Substitutions in a nanobody designed against fructose-bisphosphate aldolase

The target was fructose-bisphosphate aldolase from leotiomyceta: MSYNVYLIMSTGMPRDHHALFVETNPATGSGHIYQVTGNIQNGMVFEDKPGEPPDQQPTFHGKTLLGSVRGDYEKAFKDVCLGTEPPKKQFDGPRRLYPTDPIRRCQEWTAEAIRALSSAGILL

The starting nanobody, numbered sequentially along its chain, was: EVQLVESGGGVVQPGGSLRLSCAASGFTEDALFSYWYRQAAGIERELIASINLGGNTGYVDSVKGRFTISRDNSENTMYLQMNSLRAEDTGLYYCARLYVTKSGSWTIDLYWGQGTLVTVSS

Computed backbone of the complex, before any changes:
Amino acid sequence: MSYNVYLIMSTGMPRDHHALFVETNPATGSGHIYQVTGNIQNGMVFEDKPGEPPDQQPTFHGKTLLGSVRGDYEKAFKDVCLGTEPPKKQFDGPRRLYPTDPIRRCQEWTAEAIRALSSAGILL
Amino acid sequence: EVQLVESGGGVVQPGGSLRLSCAASGFTEDALFSYWYRQAAGIERELIASINLGGNTGYVDSVKGRFTISRDNSENTMYLQMNSLRAEDTGLYYCARLYVTKSGSWTIDLYWGQGTLVTVSS
């Protein structure tokens, strides 16, 4: 068996929030969310949790089918996500703590996680 | 201008084989995923095969063991080798490419070809 994996885009500031969604119940559209939450003033943290259908959420902005995972995906998928370091605290008020580094937020983390999952042969 | 062009569709008897090609032009970066989709009359397009930048492949159960996705060394052309064809494989076959790139902000873009028709009938 396999499950579809989507990129979920939700309303956010200054840009949309991105999350990964594995649709484990196609009859209802529910599944499991993988994302980073928080902000770059305080640092962001990884979160995985059960999720209701993303298109029924009030902040929903869109979804893109990325590919699929095998039914035994869960441990390997999460391990890759955990291996992708969440964006750290990058500002102290208006000041950049690392002025030569590119700013890194949830979209950057999500793109990195997608590439890592693809390279590991988990996201097909 | 970017373009994906499928070719190789046609009419074939059950049990037969076809090889589809998808030529890509105008792209300046490598796709993270490349796909074959198919669409039967009255049904939504379905993803049937994928190959990622690292060469990992995925297939839906209905084609697994019968279809093989591949690409050439240049990664400008990908293929779908279809063996042991069945009547239910009849449909319009599309190639697609997913790009995950940064140009100012991160973008995720999905490009489609025009489709090539495969008819499996006796």

All structures and binding effects described here are model predictions, and experiments might show something different.

The first round paired N52R in CDR2 with I108L in CDR3, and predicted binding fell below that of the starting design. The binder's N52 had only grazed target S118 and L123, while its I108 had rested against target L7. The variant could not be placed reliably, so there were no new contacts to show which substitution was responsible.

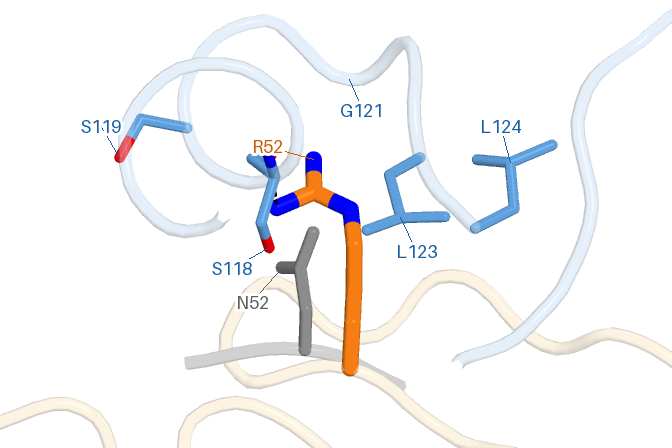
N52R near target S118, L123 and L124, with the old side chain in gray, the new one in orange and target residues in blue. These views use one predicted model apiece and draw its polar contacts as dashes; the text follows the consensus of the predictions, so the two can differ.

In the model, L32Y in CDR1 with V100Q in CDR3 appeared to leave the nanobody worse at binding than the start. Both positions had faced a target helix: L32 lay against its I114 and S118, and V100 touched its A111 and made a backbone hydrogen bond to its R115. No dependable pose emerged. Added bulk at one site or added polarity at the other may have spoiled the fit.

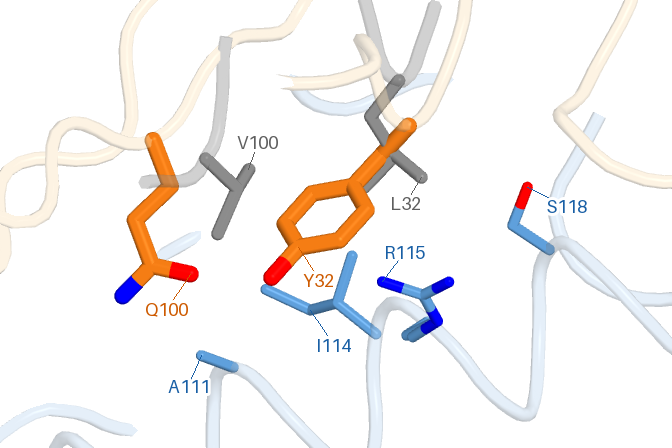
L32Y and V100Q beside target A111, I114, R115 and S118.

The I108Q variant was predicted to be less able to bind than the starting design. The isoleucine had packed against target L7, on a strand, and with glutamine the binding mode became uncertain. A polar amide probably suited this spot poorly, since a leucine side chain offers it no hydrogen bond in return for shedding water.

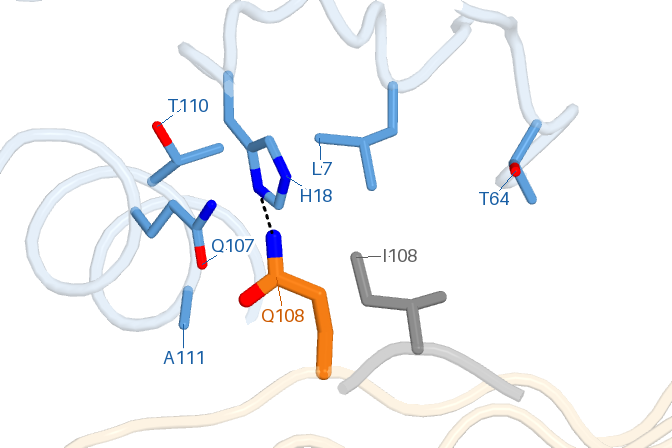
I108Q among target L7, H18, T110 and A111.

Next came S105Y in CDR3, a predicted improvement on the start. The serine had made no lasting contact, whereas the tyrosine reached far enough to brush target R15 and E108, and the binder's V100 gained packing against target R115. The larger side chain seemed to extend the edge of the interface, and it was carried forward.

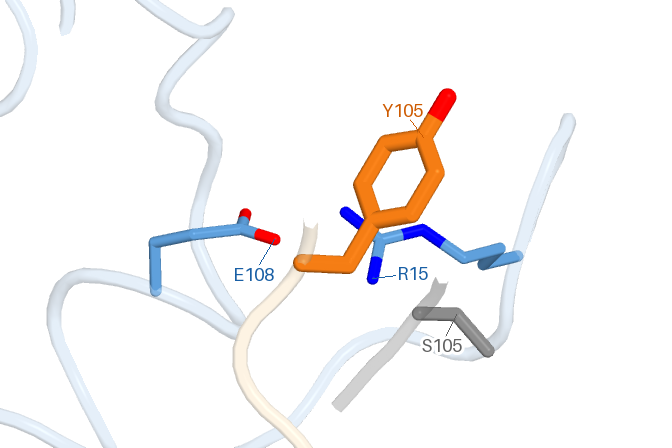
S105Y with target R15 and E108.

Together, N52S and G58I in CDR2 appeared in the model to make the nanobody far better at binding than the S105Y design. In that design, N52 had hydrogen-bonded to the backbone and side chain of target S118, and G58 had had no steady partner. Now S52 only skimmed target L124, while I58 lay against target strand residues L65 and G67.

The pose shifted too. The binder's F33 left target S118 and picked up L66, its Y35 packed against target L65 and hydrogen-bonded to that residue's backbone, and its L32 let go of target I114 and R115. A hydrophobic side chain at position 58 may have drawn the nanobody toward the strand, or the smaller residue at 52 may have freed it to move. Neither was tested alone, and both were kept.

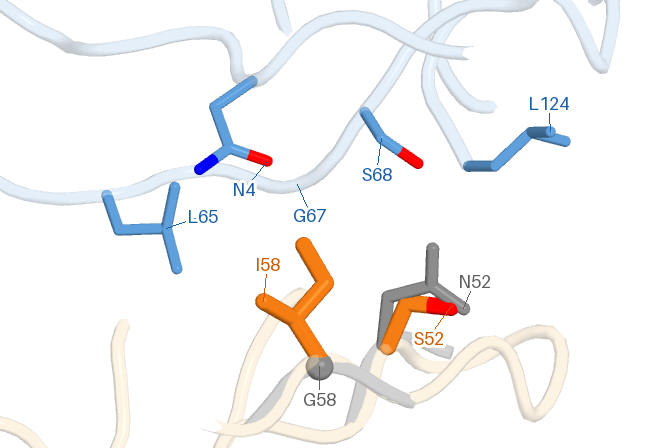
G58I and N52S near target L65, G67, S68 and L124, with the old binder laid onto the new pose.

E29W in CDR1 with W106K in CDR3 was expected to leave the nanobody far less able to bind than this new best design. E29 had been at the fringe, just reaching target R115, but W106 had covered target A111, E112 and R115. The variant had no convincing placement. Losing the broad indole and putting a positive charge near an arginine was a plausible cause, though E29W could have contributed.

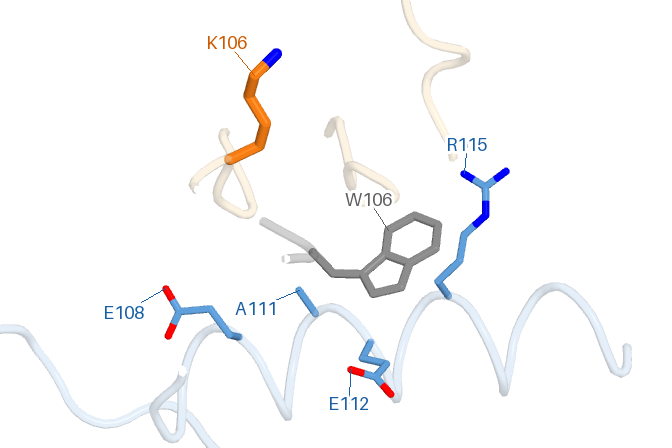
W106K beside target E108, A111, E112 and R115, with the variant laid onto the earlier design's pose.

The following round combined Y35F in CDR1 with W106Y, for a large predicted step down from the best design so far. Both substitutions kept an aromatic ring, yet the model could no longer settle on a complex. Phenylalanine lacks the hydroxyl that presumably linked Y35 to the backbone of target L65, and tyrosine offers less surface than tryptophan to target A111, E112 and R115. Either loss could have mattered.

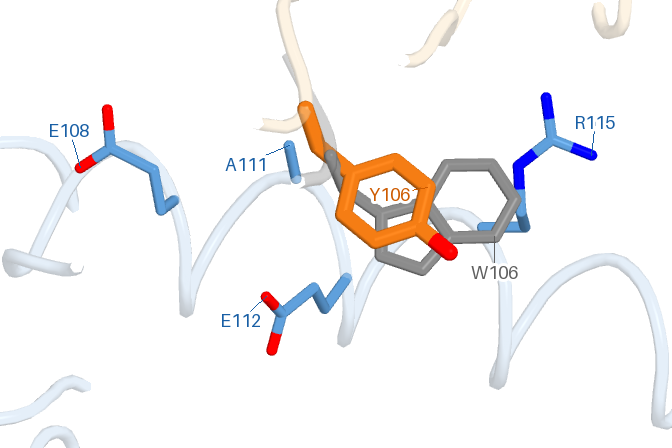
W106Y with target E108, A111, E112 and R115.

As modelled, L32D with L98V in CDR3 left the nanobody much worse at binding than the best design so far. Position 32 traded packing against target S118 for a salt bridge with target R115. The binder's L98 had lightly touched target T64 and L66, and the shorter valine reached only T64. Although the binder's F33 gained contact with target I114, neither that nor the salt bridge apparently made up for replacing the leucines. An exposed ion pair often yields little, because water already solvates both charges well.

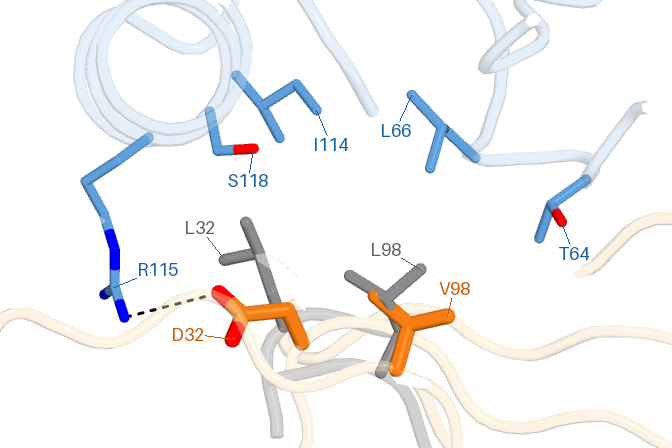
L32D and L98V among target T64, L66, I114, R115 and S118.

The variant carrying L32T and F33S, both in CDR1, was predicted to be far less able to bind than the best design so far. L32 had leaned on target S118, and F33 on target L66 and L123. With small polar residues in both places, no trustworthy pose remained. The loss of hydrophobic surface was a likely reason, though the two effects could not be separated.

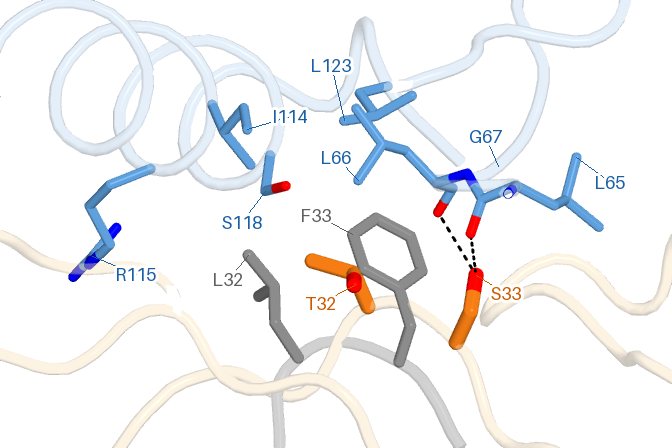
F33S and L32T near target L66, R115, S118 and L123.

I108V brought essentially no predicted change from the best design so far. In the current pose the isoleucine touched target L7, T110, A111 and I114, and valine kept only A111. Set beside the earlier glutamine result, this suggested that staying nonpolar mattered more here than making every contact. Isoleucine was retained.

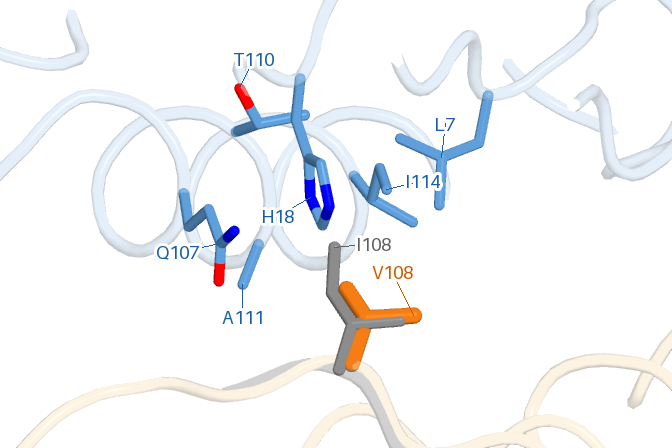
I108V among target L7, T110, A111 and I114.

In the model, L32F appeared to make binding much worse than in the best design so far. The phenylalanine kept leucine's contact with target S118 and added target R115. Elsewhere, however, the binder's N56 lost a hydrogen bond to target S68, and its V100 lost the backbone hydrogen bond to target R115. Making room for the ring may have disturbed the rest of the interface.

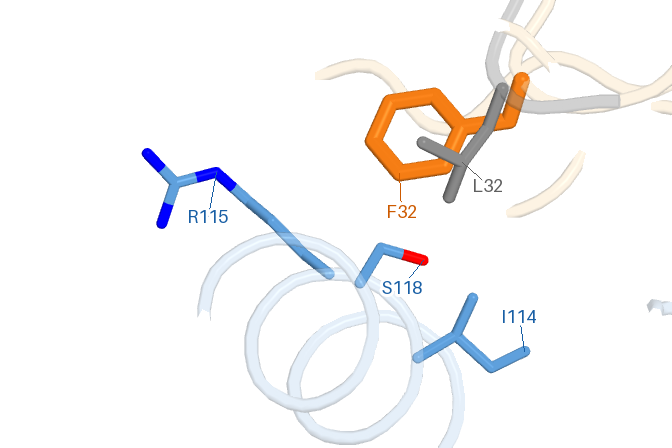
L32F beside target I114, R115 and S118.

The Y35M variant was expected to be far less able to bind than the best design so far. Tyrosine had both packed against target L65 and hydrogen-bonded to its backbone, and with methionine the nanobody's position became unclear. This single substitution showed that the predicted interface depended on Y35, probably because a rigid ring bearing a hydroxyl can engage a strand in a way that a flexible thioether cannot.

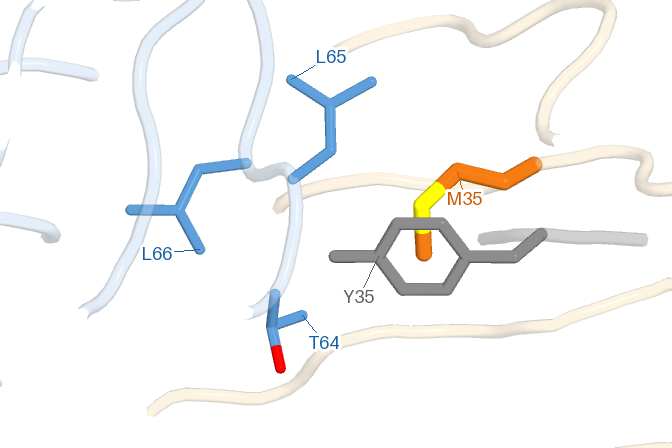
Y35M alongside target T64, L65 and L66.

F33T with W106E was a large computed regression from the best design so far. It removed the rings that had covered target L66 and L123 on one side and target A111, E112 and R115 on the other, and no reliable complex was found. Beyond the lost packing, the new glutamate may have been repelled by target E108 and E112, but the pairing left each substitution's share unknown.

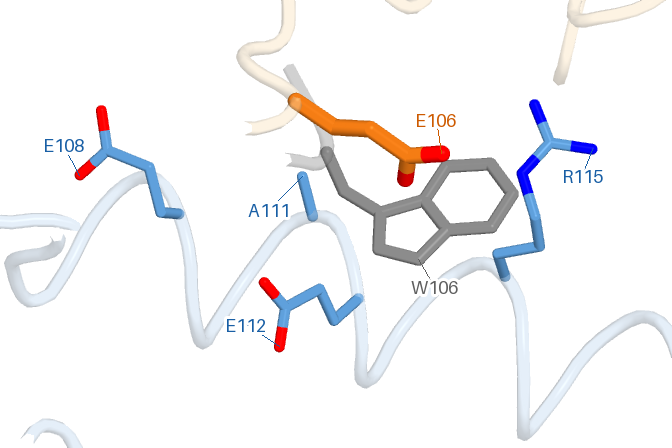
W106E near target E108, A111, E112 and R115.

F33P on its own appeared in the model to leave the nanobody far worse at binding than the best design so far. Phenylalanine had bridged target L66 and L123, whereas the proline variant had no well-defined pose. Every replacement of this ring had now fared badly, consistent with a need for a large hydrophobic group, although proline might also have distorted the binder's backbone.

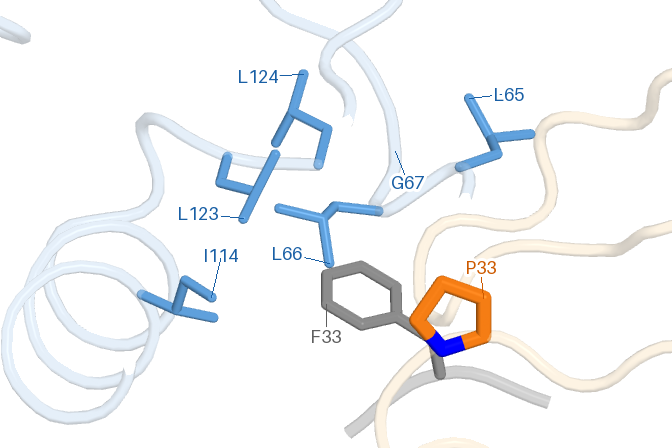
F33P among target L65, L66, I114 and L123.

The I108L variant was predicted to bind about as well as the best design so far. Leucine kept the contacts with target L7, A111 and I114 but not T110, and the binder's V100 lost its backbone hydrogen bond to target R115 at no evident cost. This tolerance hinted that N52R had been the trouble in the first round, though the pose had since changed. Isoleucine again stayed.

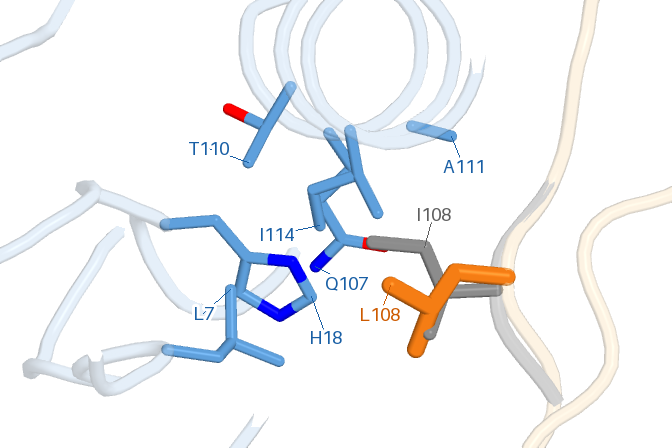
I108L with target L7, T110, A111 and I114.

I58L gave a steep drop in predicted binding from the best design so far. Leucine still lay against target L65 and G67, as isoleucine had, and even reached target S68, so the contacts did not explain the result. Isoleucine's branching close to the backbone may have suited the local geometry better.

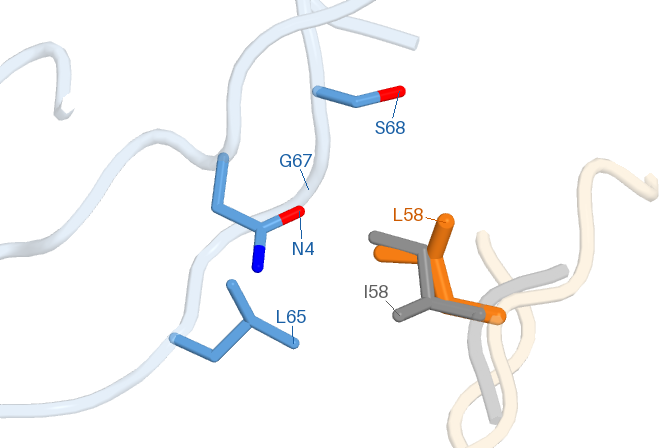
I58L near target N4, L65, G67 and S68.

As modelled, L32I left the nanobody worse at binding than the best design so far. The side chain's contact moved from target S118 to target R115, and the neighbouring binder residue F33 gained target G67. Since even an isomer fell short, as had the variants with aromatic or polar residues here, the site seemed to prefer leucine's particular shape.

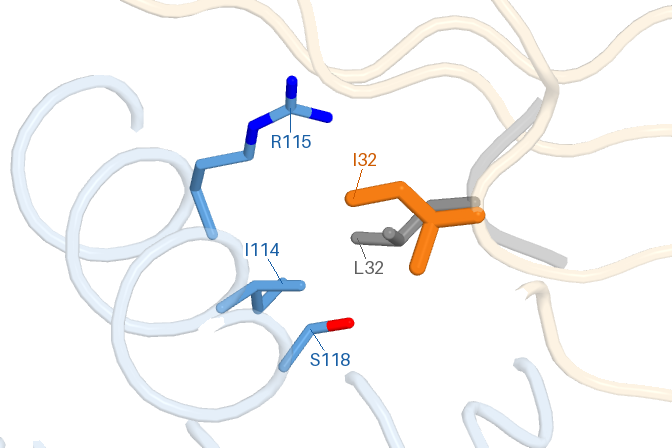
L32I beside target I114, R115 and S118.

The L98F variant was predicted to be better able to bind than the best design so far. Where leucine had only grazed target T64 and L66, phenylalanine packed against both and reached target L7 and I114. The binder's L32 also regained target R115 and its Y105 formed a hydrogen bond to the backbone of target P102, while its I108 lost touch with target T110. The ring seemed to fill a largely hydrophobic gap between the target's strands and helix, which agreed with the slight contact made earlier by the smaller valine. The substitution was kept.

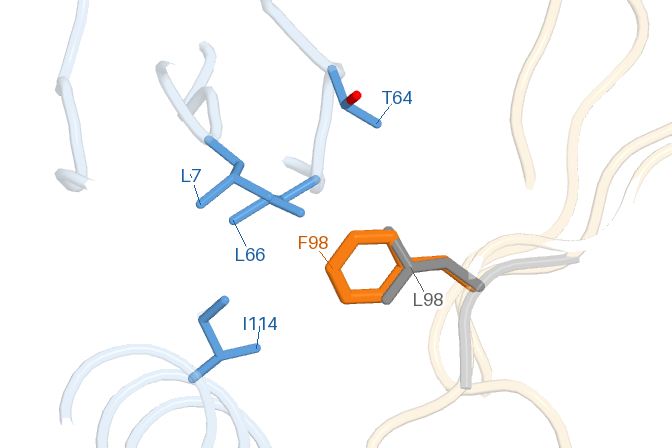
L98F among target L7, T64, L66 and I114.

The best design overall carried N52S, G58I, L98F and S105Y. It had a confidently modelled interface and was predicted to bind far better than the start.

Its sequence was: EVQLVESGGGVVQPGGSLRLSCAASGFTEDALFSYWYRQAAGIERELIASISLGGNTIYVDSVKGRFTISRDNSENTMYLQMNSLRAEDTGLYYCARFYVTKSGYWTIDLYWGQGTLVTVSS

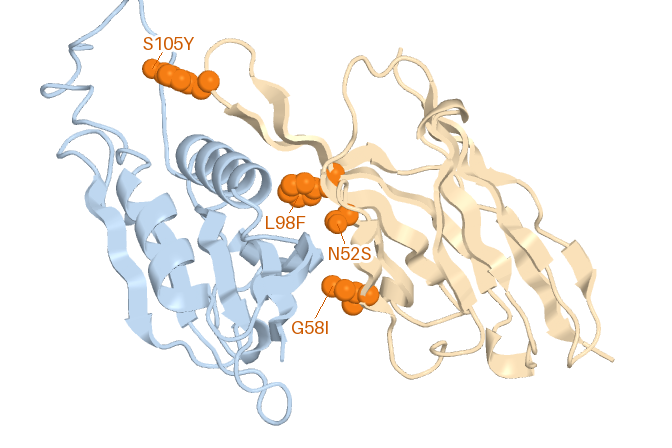
The whole final complex, with the target in pale blue, the binder in pale orange and the side chains that differ from the start as orange spheres.

Taken together, the predictions favored a binder that laid hydrophobic and aromatic side chains across both the target's strand at T64 to G67 and its helix around A111 to S118. On the strand side, that meant tyrosine at binder position 35 to pack against target L65 and bond to its backbone, isoleucine at 58, and phenylalanine at 33 to span target L66 and L123. The binder's framework L47 and CDR2 N56 added packing against target L65 and L124 respectively, though neither was varied. Between strand and helix, phenylalanine was preferred at binder position 98, while 108 accepted isoleucine, leucine or valine. Along the helix, the favored design kept L32, V100 and W106, the latter two changed only in paired substitutions, and its Y105 reached the target loop at P102 to R104.

The predictions disfavored variants that gave up the rings at binder positions 33, 35 or 106, put polar or charged groups on the packing surface, or added bulk at 32. Even exchanging leucine and isoleucine was costly at 32 and 58. Larger side chains were best placed where the existing residue had scarcely reached the target, as at 98 and 105, although spare room alone did not guarantee a predicted gain.